# Designing a minibinder for an Ancylobacter tail assembly chaperone

The starting design is a 92-residue minibinder with no reliably predicted placement on its target, a tail assembly chaperone from Ancylobacter. All structures and binding effects here are computed estimates that only experiments could confirm.

Target sequence: MPIMDQLHTAQAATIPMVRVRHGSVVFDIDSLDEALAFATAHPHPGGAYEEMLRLLRGATDPEDVAEAGHAFQWWAEATNLVAGPVRC

Starting design: SKIKTVEDLKKWLKKNGDNPDFFLKNISEILGISIEELEKKSVKEIIKLLKAAISIYKKTGEVPFGKNVPKKGLKARIIHLDAFVKELEALQ

In silico complex, binder last:
Amino acid sequence: MPIMDQLHTAQAATIPMVRVRHGSVVFDIDSLDEALAFATAHPHPGGAYEEMLRLLRGATDPEDVAEAGHAFQWWAEATNLVAGPVRC
Amino acid sequence: SKIKTVEDLKKWLKKNGDNPDFFLKNISEILGISIEELEKKSVKEIIKLLKAAISIYKKTGEVPFGKNVPKKGLKARIIHLDAFVKELEALQ
Repeated sequence: MPIMDQLHTAQAATIPMVRVRHGSVVFDIDSLDEALAFATAHPHPGGAYEEMLRLLRGATDPEDVAEAGHAFQWWAEATNLVAGPVRC
Repeated sequence: SKIKTVEDLKKWLKKNGDNPDFFLKNISEILGISIEELEKKSVKEIIKLLKAAISIYKKTGEVPFGKNVPKKGLKARIIHLDAFVKELEALQ
């Protein structure tokens, strides 16, 4: 199996890091698996949310992975889930 | 509720727990219109412009009014804006 094909595993694929907040807890999300887990645990229902979930679940090649990551980032920013600097 | 001006839109977004500055920045970039110019337009006109841009993107893959809009993440931006426009139309 070519090494390049293993890099297309969508659920393990890395995406640009998005720092998100739920309650008092901050998470650094940098994979499709993490983005999907966070989004399904913390829904903000609507058309954009459902399409984002579809992209996260269906991404199979690097371009689709990048698009799914951007969909997660746009959703998190639009719904005020992106965390600022955390005070210790 | 009535959403006629950009100020009305900002208040509505805030009530929903959304980020008005993020939405206005997105609209500004996709339409090629400064935030100052957007704030002078009615929401009805903004909906018209967004629908036109989204329609052309769906046919061609291009954002016709934007200038130097990055291709990276563009599909995700359009999906988000399309959902937004549909919600806003329902409130008109």

Each step mutates the best binder so far, called the reference, and is judged against it.

## Step 1: G73K and I79M

True or false: G73K with I79M weakens predicted binding.

Result: True, it weakens, and the starting design remains the reference. The binder's fifth helix gains a positive charge at 73 and a flexible methionine at 79. Neither design docks convincingly, so contacts cannot explain the loss.

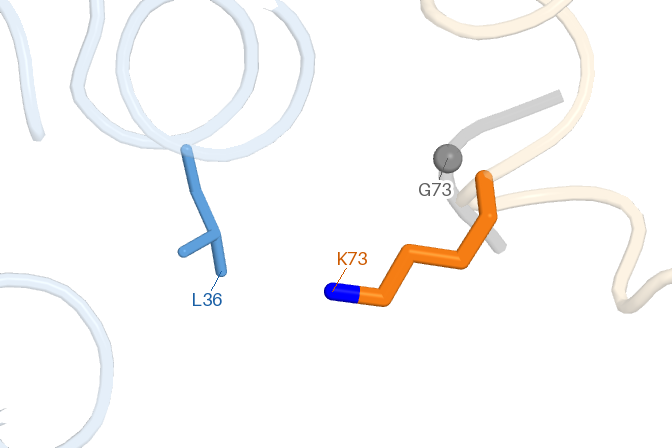
G73K near target Leu36, with the old binder overlaid on the new pose, the old side chain gray, the new one orange and the target residue blue. Throughout, dashed lines are the polar contacts of just the one model drawn; the discussion ignores those that don't recur across predictions.

## Step 2: R77L

Does R77L tend to improve or spoil modelled binding?

Result: It tends to spoil it and is dropped. Leucine replaces a long, charged side chain in the fifth helix with a shorter, oily one. The binder's placement stays uncertain, so no lost interaction can be named.

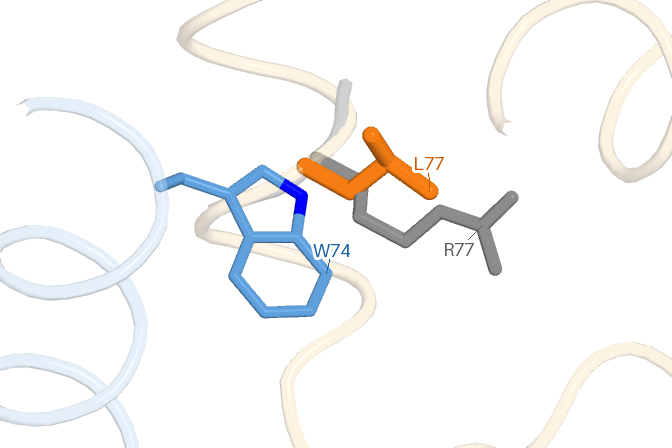
R77L beside target Trp74.

## Step 3: I79M

Is the I79M variant expected to keep, gain or lose binding?

Result: It is likely to keep it, and the reference stands. Exchanging branched isoleucine for unbranched methionine leaves the docking unresolved. This neutral outcome suggests that G73K, alone or in combination, is behind the loss in step 1.

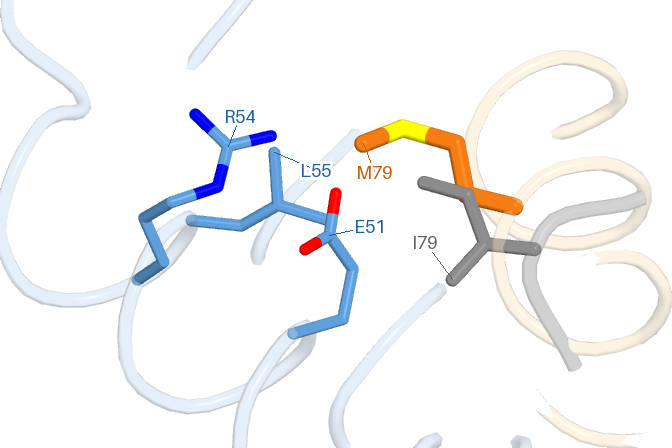
I79M with target Glu51, Arg54 and Leu55.

## Step 4: D18Y and I79L

Is it true that the variant with D18Y and I79L is predicted to bind more poorly than the reference?

Result: No, predicted binding is comparable, and neither mutation is kept. An acidic loop residue becomes aromatic, while position 79 stays hydrophobic with different branching. No dependable interface emerges.

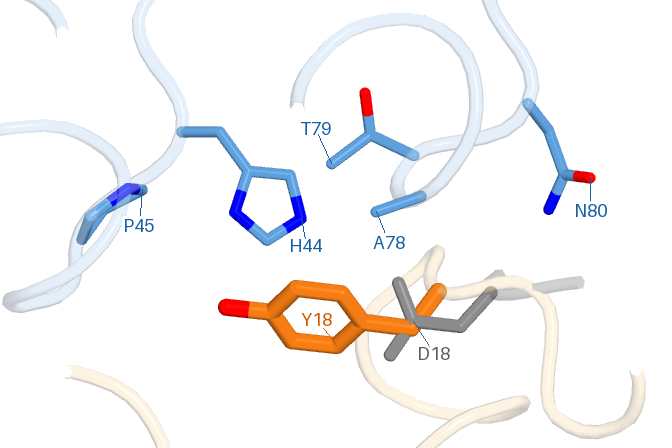
D18Y with target His44, Pro45, Ala78, Thr79 and Asn80.

## Step 5: N19W

True or false: N19W makes the design a weaker binder in the predictions.

Result: True, so the binder keeps Asn19. Tryptophan puts a bulky ring system where the loop has a small polar amide, but without a settled pose the cause of the decline is unknown.

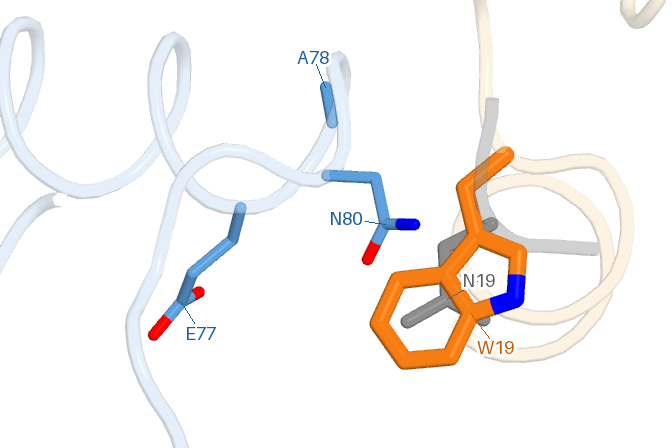
N19W near target Glu77, Ala78 and Asn80.

## Step 6: G73I

Is G73I predicted to help or harm binding?

Result: It is predicted to harm it and is set aside. Isoleucine adds branched bulk to the fifth helix and restricts the backbone more than glycine does. The docking is too uncertain to show whether either matters.

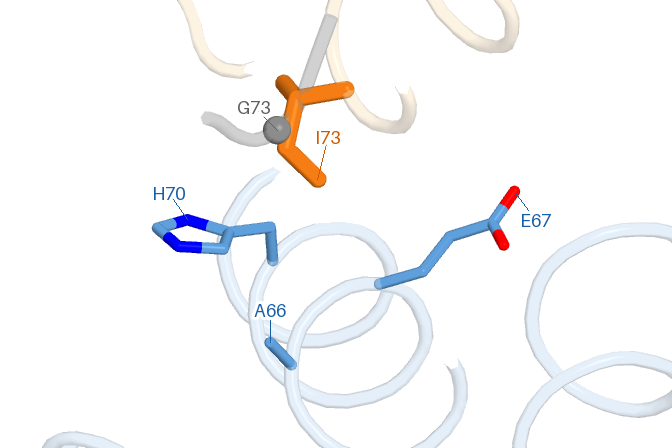
G73I with target Ala66, Glu67 and His70.

## Step 7: A76G and A83R

With A76G and A83R, is the binder expected to keep, gain or lose binding?

Result: It is likely to lose binding, so both alanines stay in the fifth helix. Glycine tends to loosen helices, and arginine needs much more room than alanine. With no trustworthy contacts and both mutations made together, neither can be singled out.

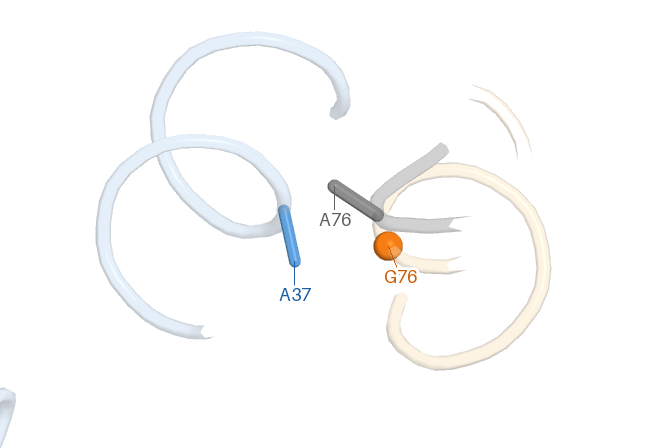
A76G near target Ala37, with the old binder overlaid on the new pose.

## Step 8: N19D

Is it true that N19D gives poorer computed binding than the reference?

Result: Yes, and it is discarded. Aspartate is about the size of asparagine but negatively charged. Since tryptophan also fares worse, this binder loop may prefer a small neutral amide, though no reliable contacts support that inference.

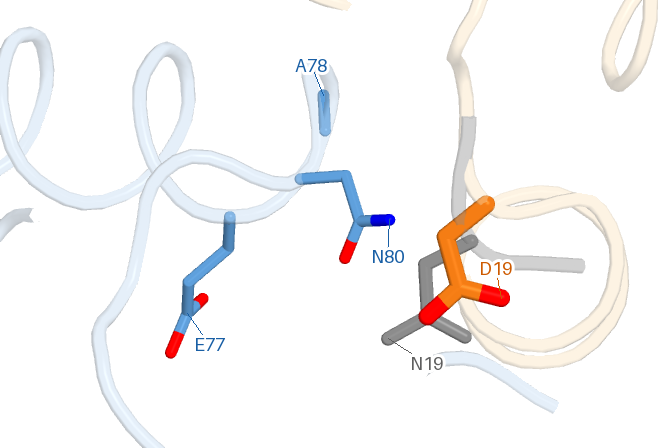
N19D near target Glu77, Ala78 and Asn80.

## Step 9: G73E

True or false: G73E is predicted to weaken binding.

Result: True, and the reference is unchanged. An acidic side chain, like the hydrophobic one before it, does worse than glycine in this background. The binder still lacks a clear placement, leaving the reason open.

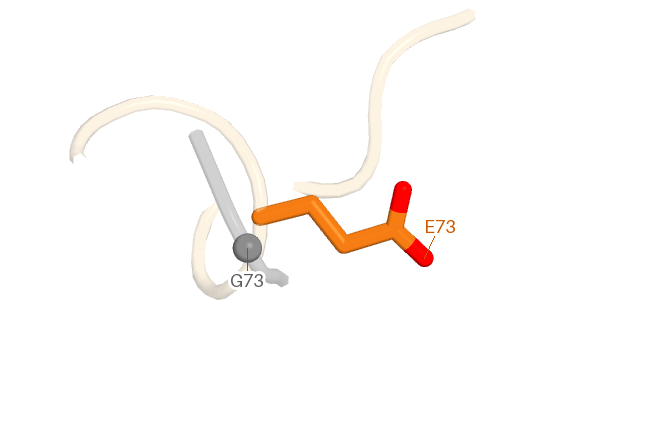
G73E, with the old binder overlaid on the new pose and no target residue close enough to draw.

## Step 10: F23I and F65A

Do F23I and F65A together tend to improve or spoil predicted binding?

Result: They tend to improve it, and this variant becomes the reference. The binder now has a credible pose. Its Ile23, in the second helix, rests against target Ala78, while its loop residue Ala65 makes no lasting contact with the target. Removing these large rings may let the binder fold or seat differently, but the two effects cannot be separated.

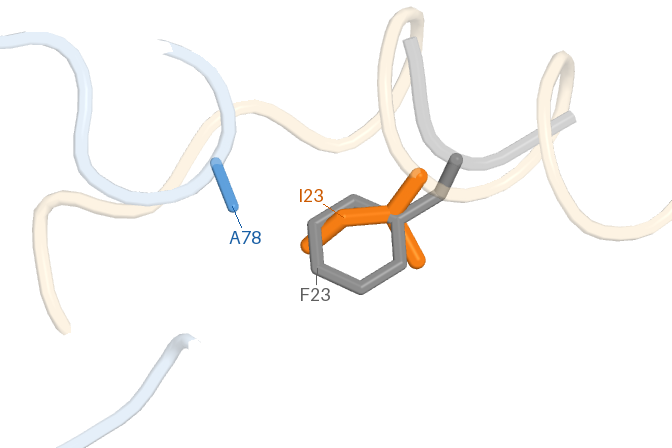
F23I beside target Ala78.

## Step 11: A83L

Is the A83L variant expected to hold, gain or lose binding?

Result: It is expected to lose a great deal and is rejected. Binder Ala83 sits against Ala48 in a target loop, and with leucine the well-defined pose disappears. The surfaces probably approach too closely here for a larger side chain.

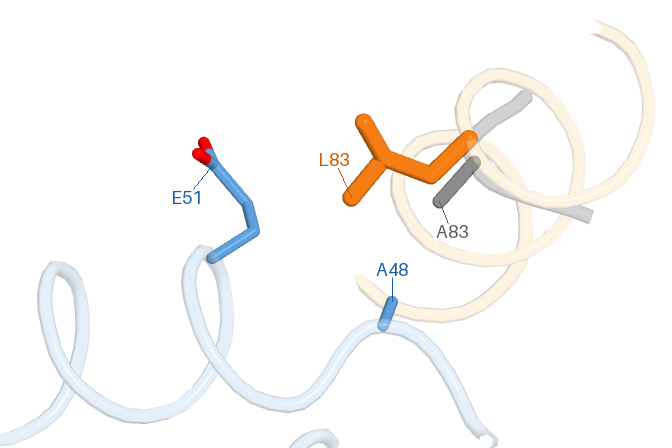
A83L with target Ala48 and Glu51.

## Step 12: D18Y

Is it true that the D18Y variant is modelled to bind more poorly than the reference?

Result: No, it is modelled to bind more strongly and becomes the reference. Binder Asp18 offers only a backbone hydrogen bond to target Asn80. Tyrosine keeps that bond and also lies against target His44 and Thr79, plausibly helping by covering more surface with its ring.

Elsewhere, binder His80 trades target Gly47 for Trp74, binder Ala83 picks up that glycine, and binder Gly17 loses its backbone hydrogen bond to target Asn80.

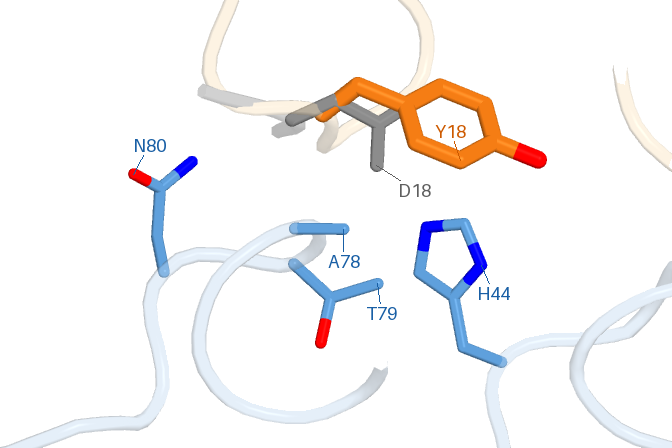
D18Y with target His44, Ala78, Thr79 and Asn80.

## Step 13: G73K and R77V

True or false: G73K with R77V lowers predicted affinity.

Result: True, and neither is carried forward. Binder Gly73 grazes target Glu67 and His70, whereas lysine finds no consistent partner. Binder Arg77 leans on target Trp74, which the shorter valine hardly reaches.

Binder Lys75 gains a salt bridge to target Glu67, but backbone hydrogen bonds from binder Tyr18 to target Asn80 and from binder Ala76 to target Glu67 vanish. The losses seem to outweigh the new charge pair.

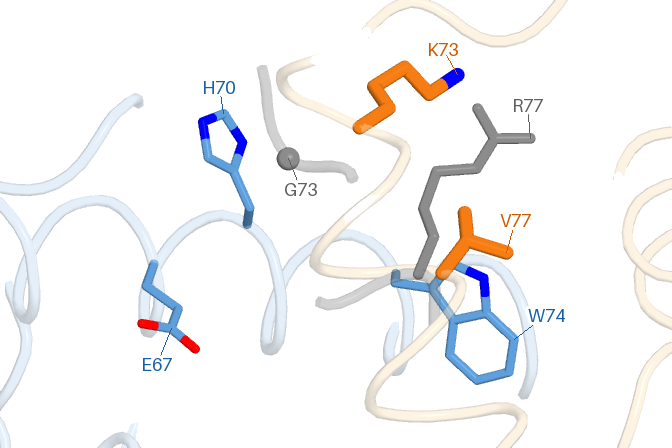
R77V and G73K with target Glu67, His70 and Trp74.

## Step 14: I79M

Does I79M tend to improve or spoil the current reference's modelled binding?

Result: It improves it greatly and is adopted. Binder Ile79 touches only target Glu51, while methionine also reaches target Ala48 and Leu55. Its longer, flexible chain probably fits this largely nonpolar patch better. Hydrogen bonds also form from the backbone of binder Gly17 to target His44 and Asn80, and between binder Asn26 and target Trp74.

The same mutation is neutral in step 3, which suggests that it pays off only once the binder is seated.

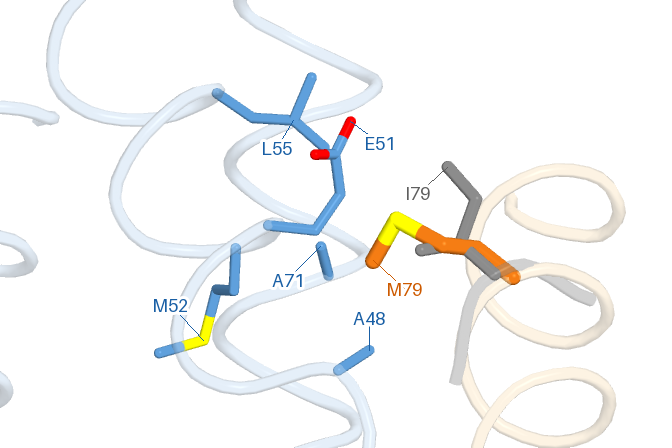
I79M among target Ala48, Glu51, Met52, Leu55 and Ala71.

## Step 15: M79D and L81H

Is the variant with M79D and L81H expected to keep, gain or lose binding?

Result: It is expected to lose heavily, and the reference stands. Binder Asp79 gives up methionine's contacts with target Ala48 and Leu55 and brings a negative charge close to target Glu51. Binder position 81, in the same helix, touches target Trp74 as either leucine or histidine.

The backbone hydrogen bonds of binder Gly17 also go, and binder His80 exchanges target Trp75 for Ala71. Repulsion and lost packing at 79 are plausible causes, though L81H may contribute.

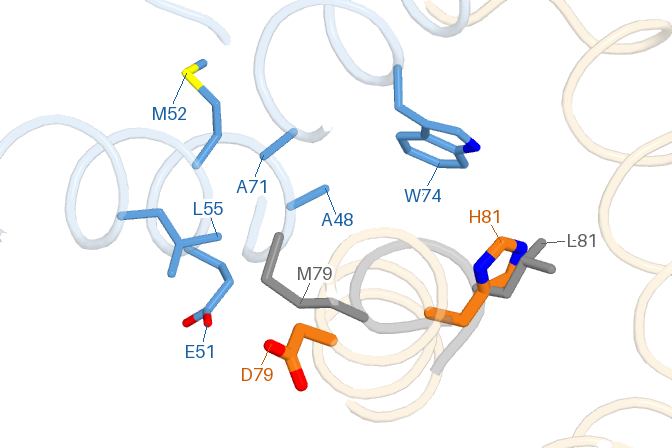
M79D and L81H with target Ala48, Glu51, Met52, Leu55, Ala71 and Trp74.

## Step 16: K72P and G73K

Is it true that K72P with G73K gives poorer predicted binding than the reference?

Result: No, predicted binding is stronger, and both join the reference. Binder Lys72 lies against target His70, whereas proline meets target Glu63, Ala66 and Glu67. The new binder Lys73 takes over target His70, which glycine only brushes. Proline often suits the start of a helix and may steady this one, although the gain belongs to the pair.

Binder Lys75 forms a salt bridge with target Glu67. Binder Tyr18 leaves target Thr79 for Gly46 and hydrogen bonds to the backbone of target Gly47. Backbone hydrogen bonds from binder Gly17 to target His44 and from binder Ala76 to target Glu67 are lost.

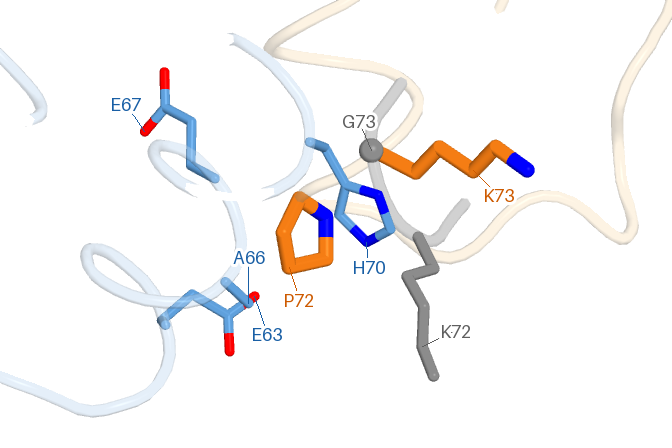
K72P and G73K with target Glu63, Ala66, Glu67 and His70, the old binder overlaid on the new pose.

## Step 17: P72H

True or false: P72H weakens computed binding.

Result: True, so proline stays. Histidine touches target His70 and makes a backbone hydrogen bond to it, but abandons proline's contacts with target Glu63, Ala66 and Glu67. Binder Lys75 loses its salt bridge and binder His80 leaves target Ala71, while binder Arg77 meets target Trp74. The compact proline ring appears to seat this end of the helix better.

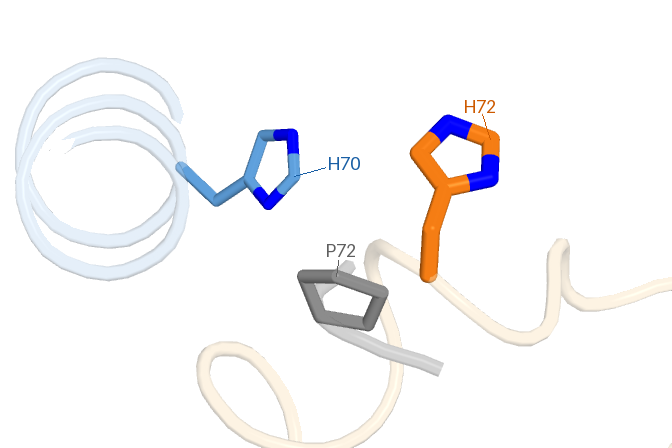
P72H beside target His70, with the old binder overlaid on the new pose.

## Step 18: N26D and K73E

Do N26D and K73E tend to improve or spoil predicted binding?

Result: They seem to do neither and are not kept. In the binder's second helix, Asp26 preserves asparagine's hydrogen bond and packing with target Trp74. Binder Glu73 rests on target His70 as lysine does. Binder Ala76 and Arg77 add contacts with target Glu67 and Trp74 respectively, without net benefit. Charge seems secondary at the mutated positions, unless opposing effects cancel.

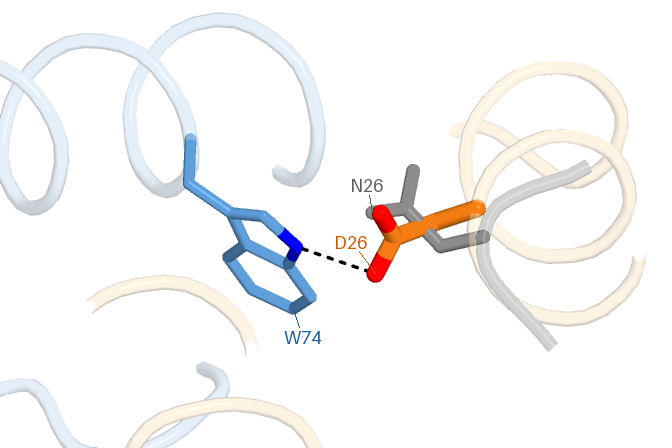
N26D beside target Trp74.

## Which design comes out best?

The reference from step 16 does. It carries D18Y, F23I, F65A, K72P, G73K and I79M, has a confidently modelled interface, and is predicted to bind far better than the starting design.

Final design: SKIKTVEDLKKWLKKNGYNPDFILKNISEILGISIEELEKKSVKEIIKLLKAAISIYKKTGEVPAGKNVPKPKLKARIMHLDAFVKELEALQ

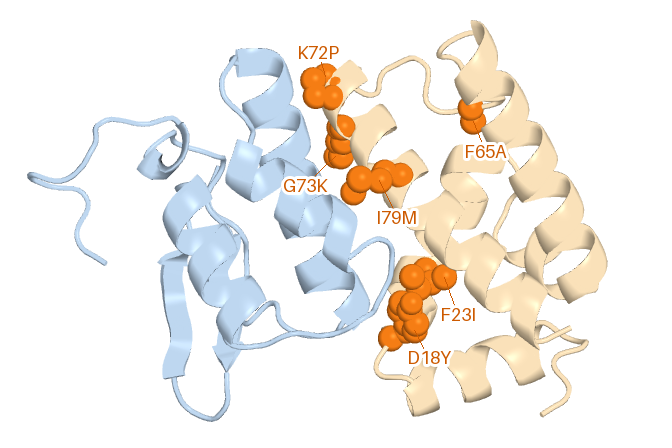
The whole final complex, with the target pale blue, the binder pale orange and side chains that differ from the start as orange spheres.

## What does this target want from a binder?

The predictions favor a fifth helix that fits closely against the target. The clearest preference is a flexible, hydrophobic methionine at binder position 79, reaching target Ala48, Glu51, Met52 and Leu55. Binder Ala83 stays small against target Gly47 and Ala48, binder Ala76 meets target His70 and Ala71, and binder His80 hydrogen bonds to the target backbone at Ala48 and Ala71. At the helix's start, binder Pro72 covers target Glu63, Ala66 and Glu67, and binder Lys75 pairs with that last glutamate. Beside the proline, a long side chain of either charge appears acceptable against target His70.

A second group of binder residues holds the region around target Trp74 and Ala78. Aromatic Tyr18 spans target Gly46, Gly47, Ala78 and Asn80, and binder Asn19 bonds backbone to backbone with target Ala78. The binder's hydrophobic Phe22 and Ile23 lie against target Trp74, while its Asn26 supplies a hydrogen bond that aspartate can also make.

The predictions argue against bulk at binder position 83, histidine in place of proline at 72 and, probably, an acid at 79 facing target Glu51. They also favor establishing a pose first, as F23I and F65A do together, because a mutation that does nothing for a poorly placed binder can matter greatly in a seated one.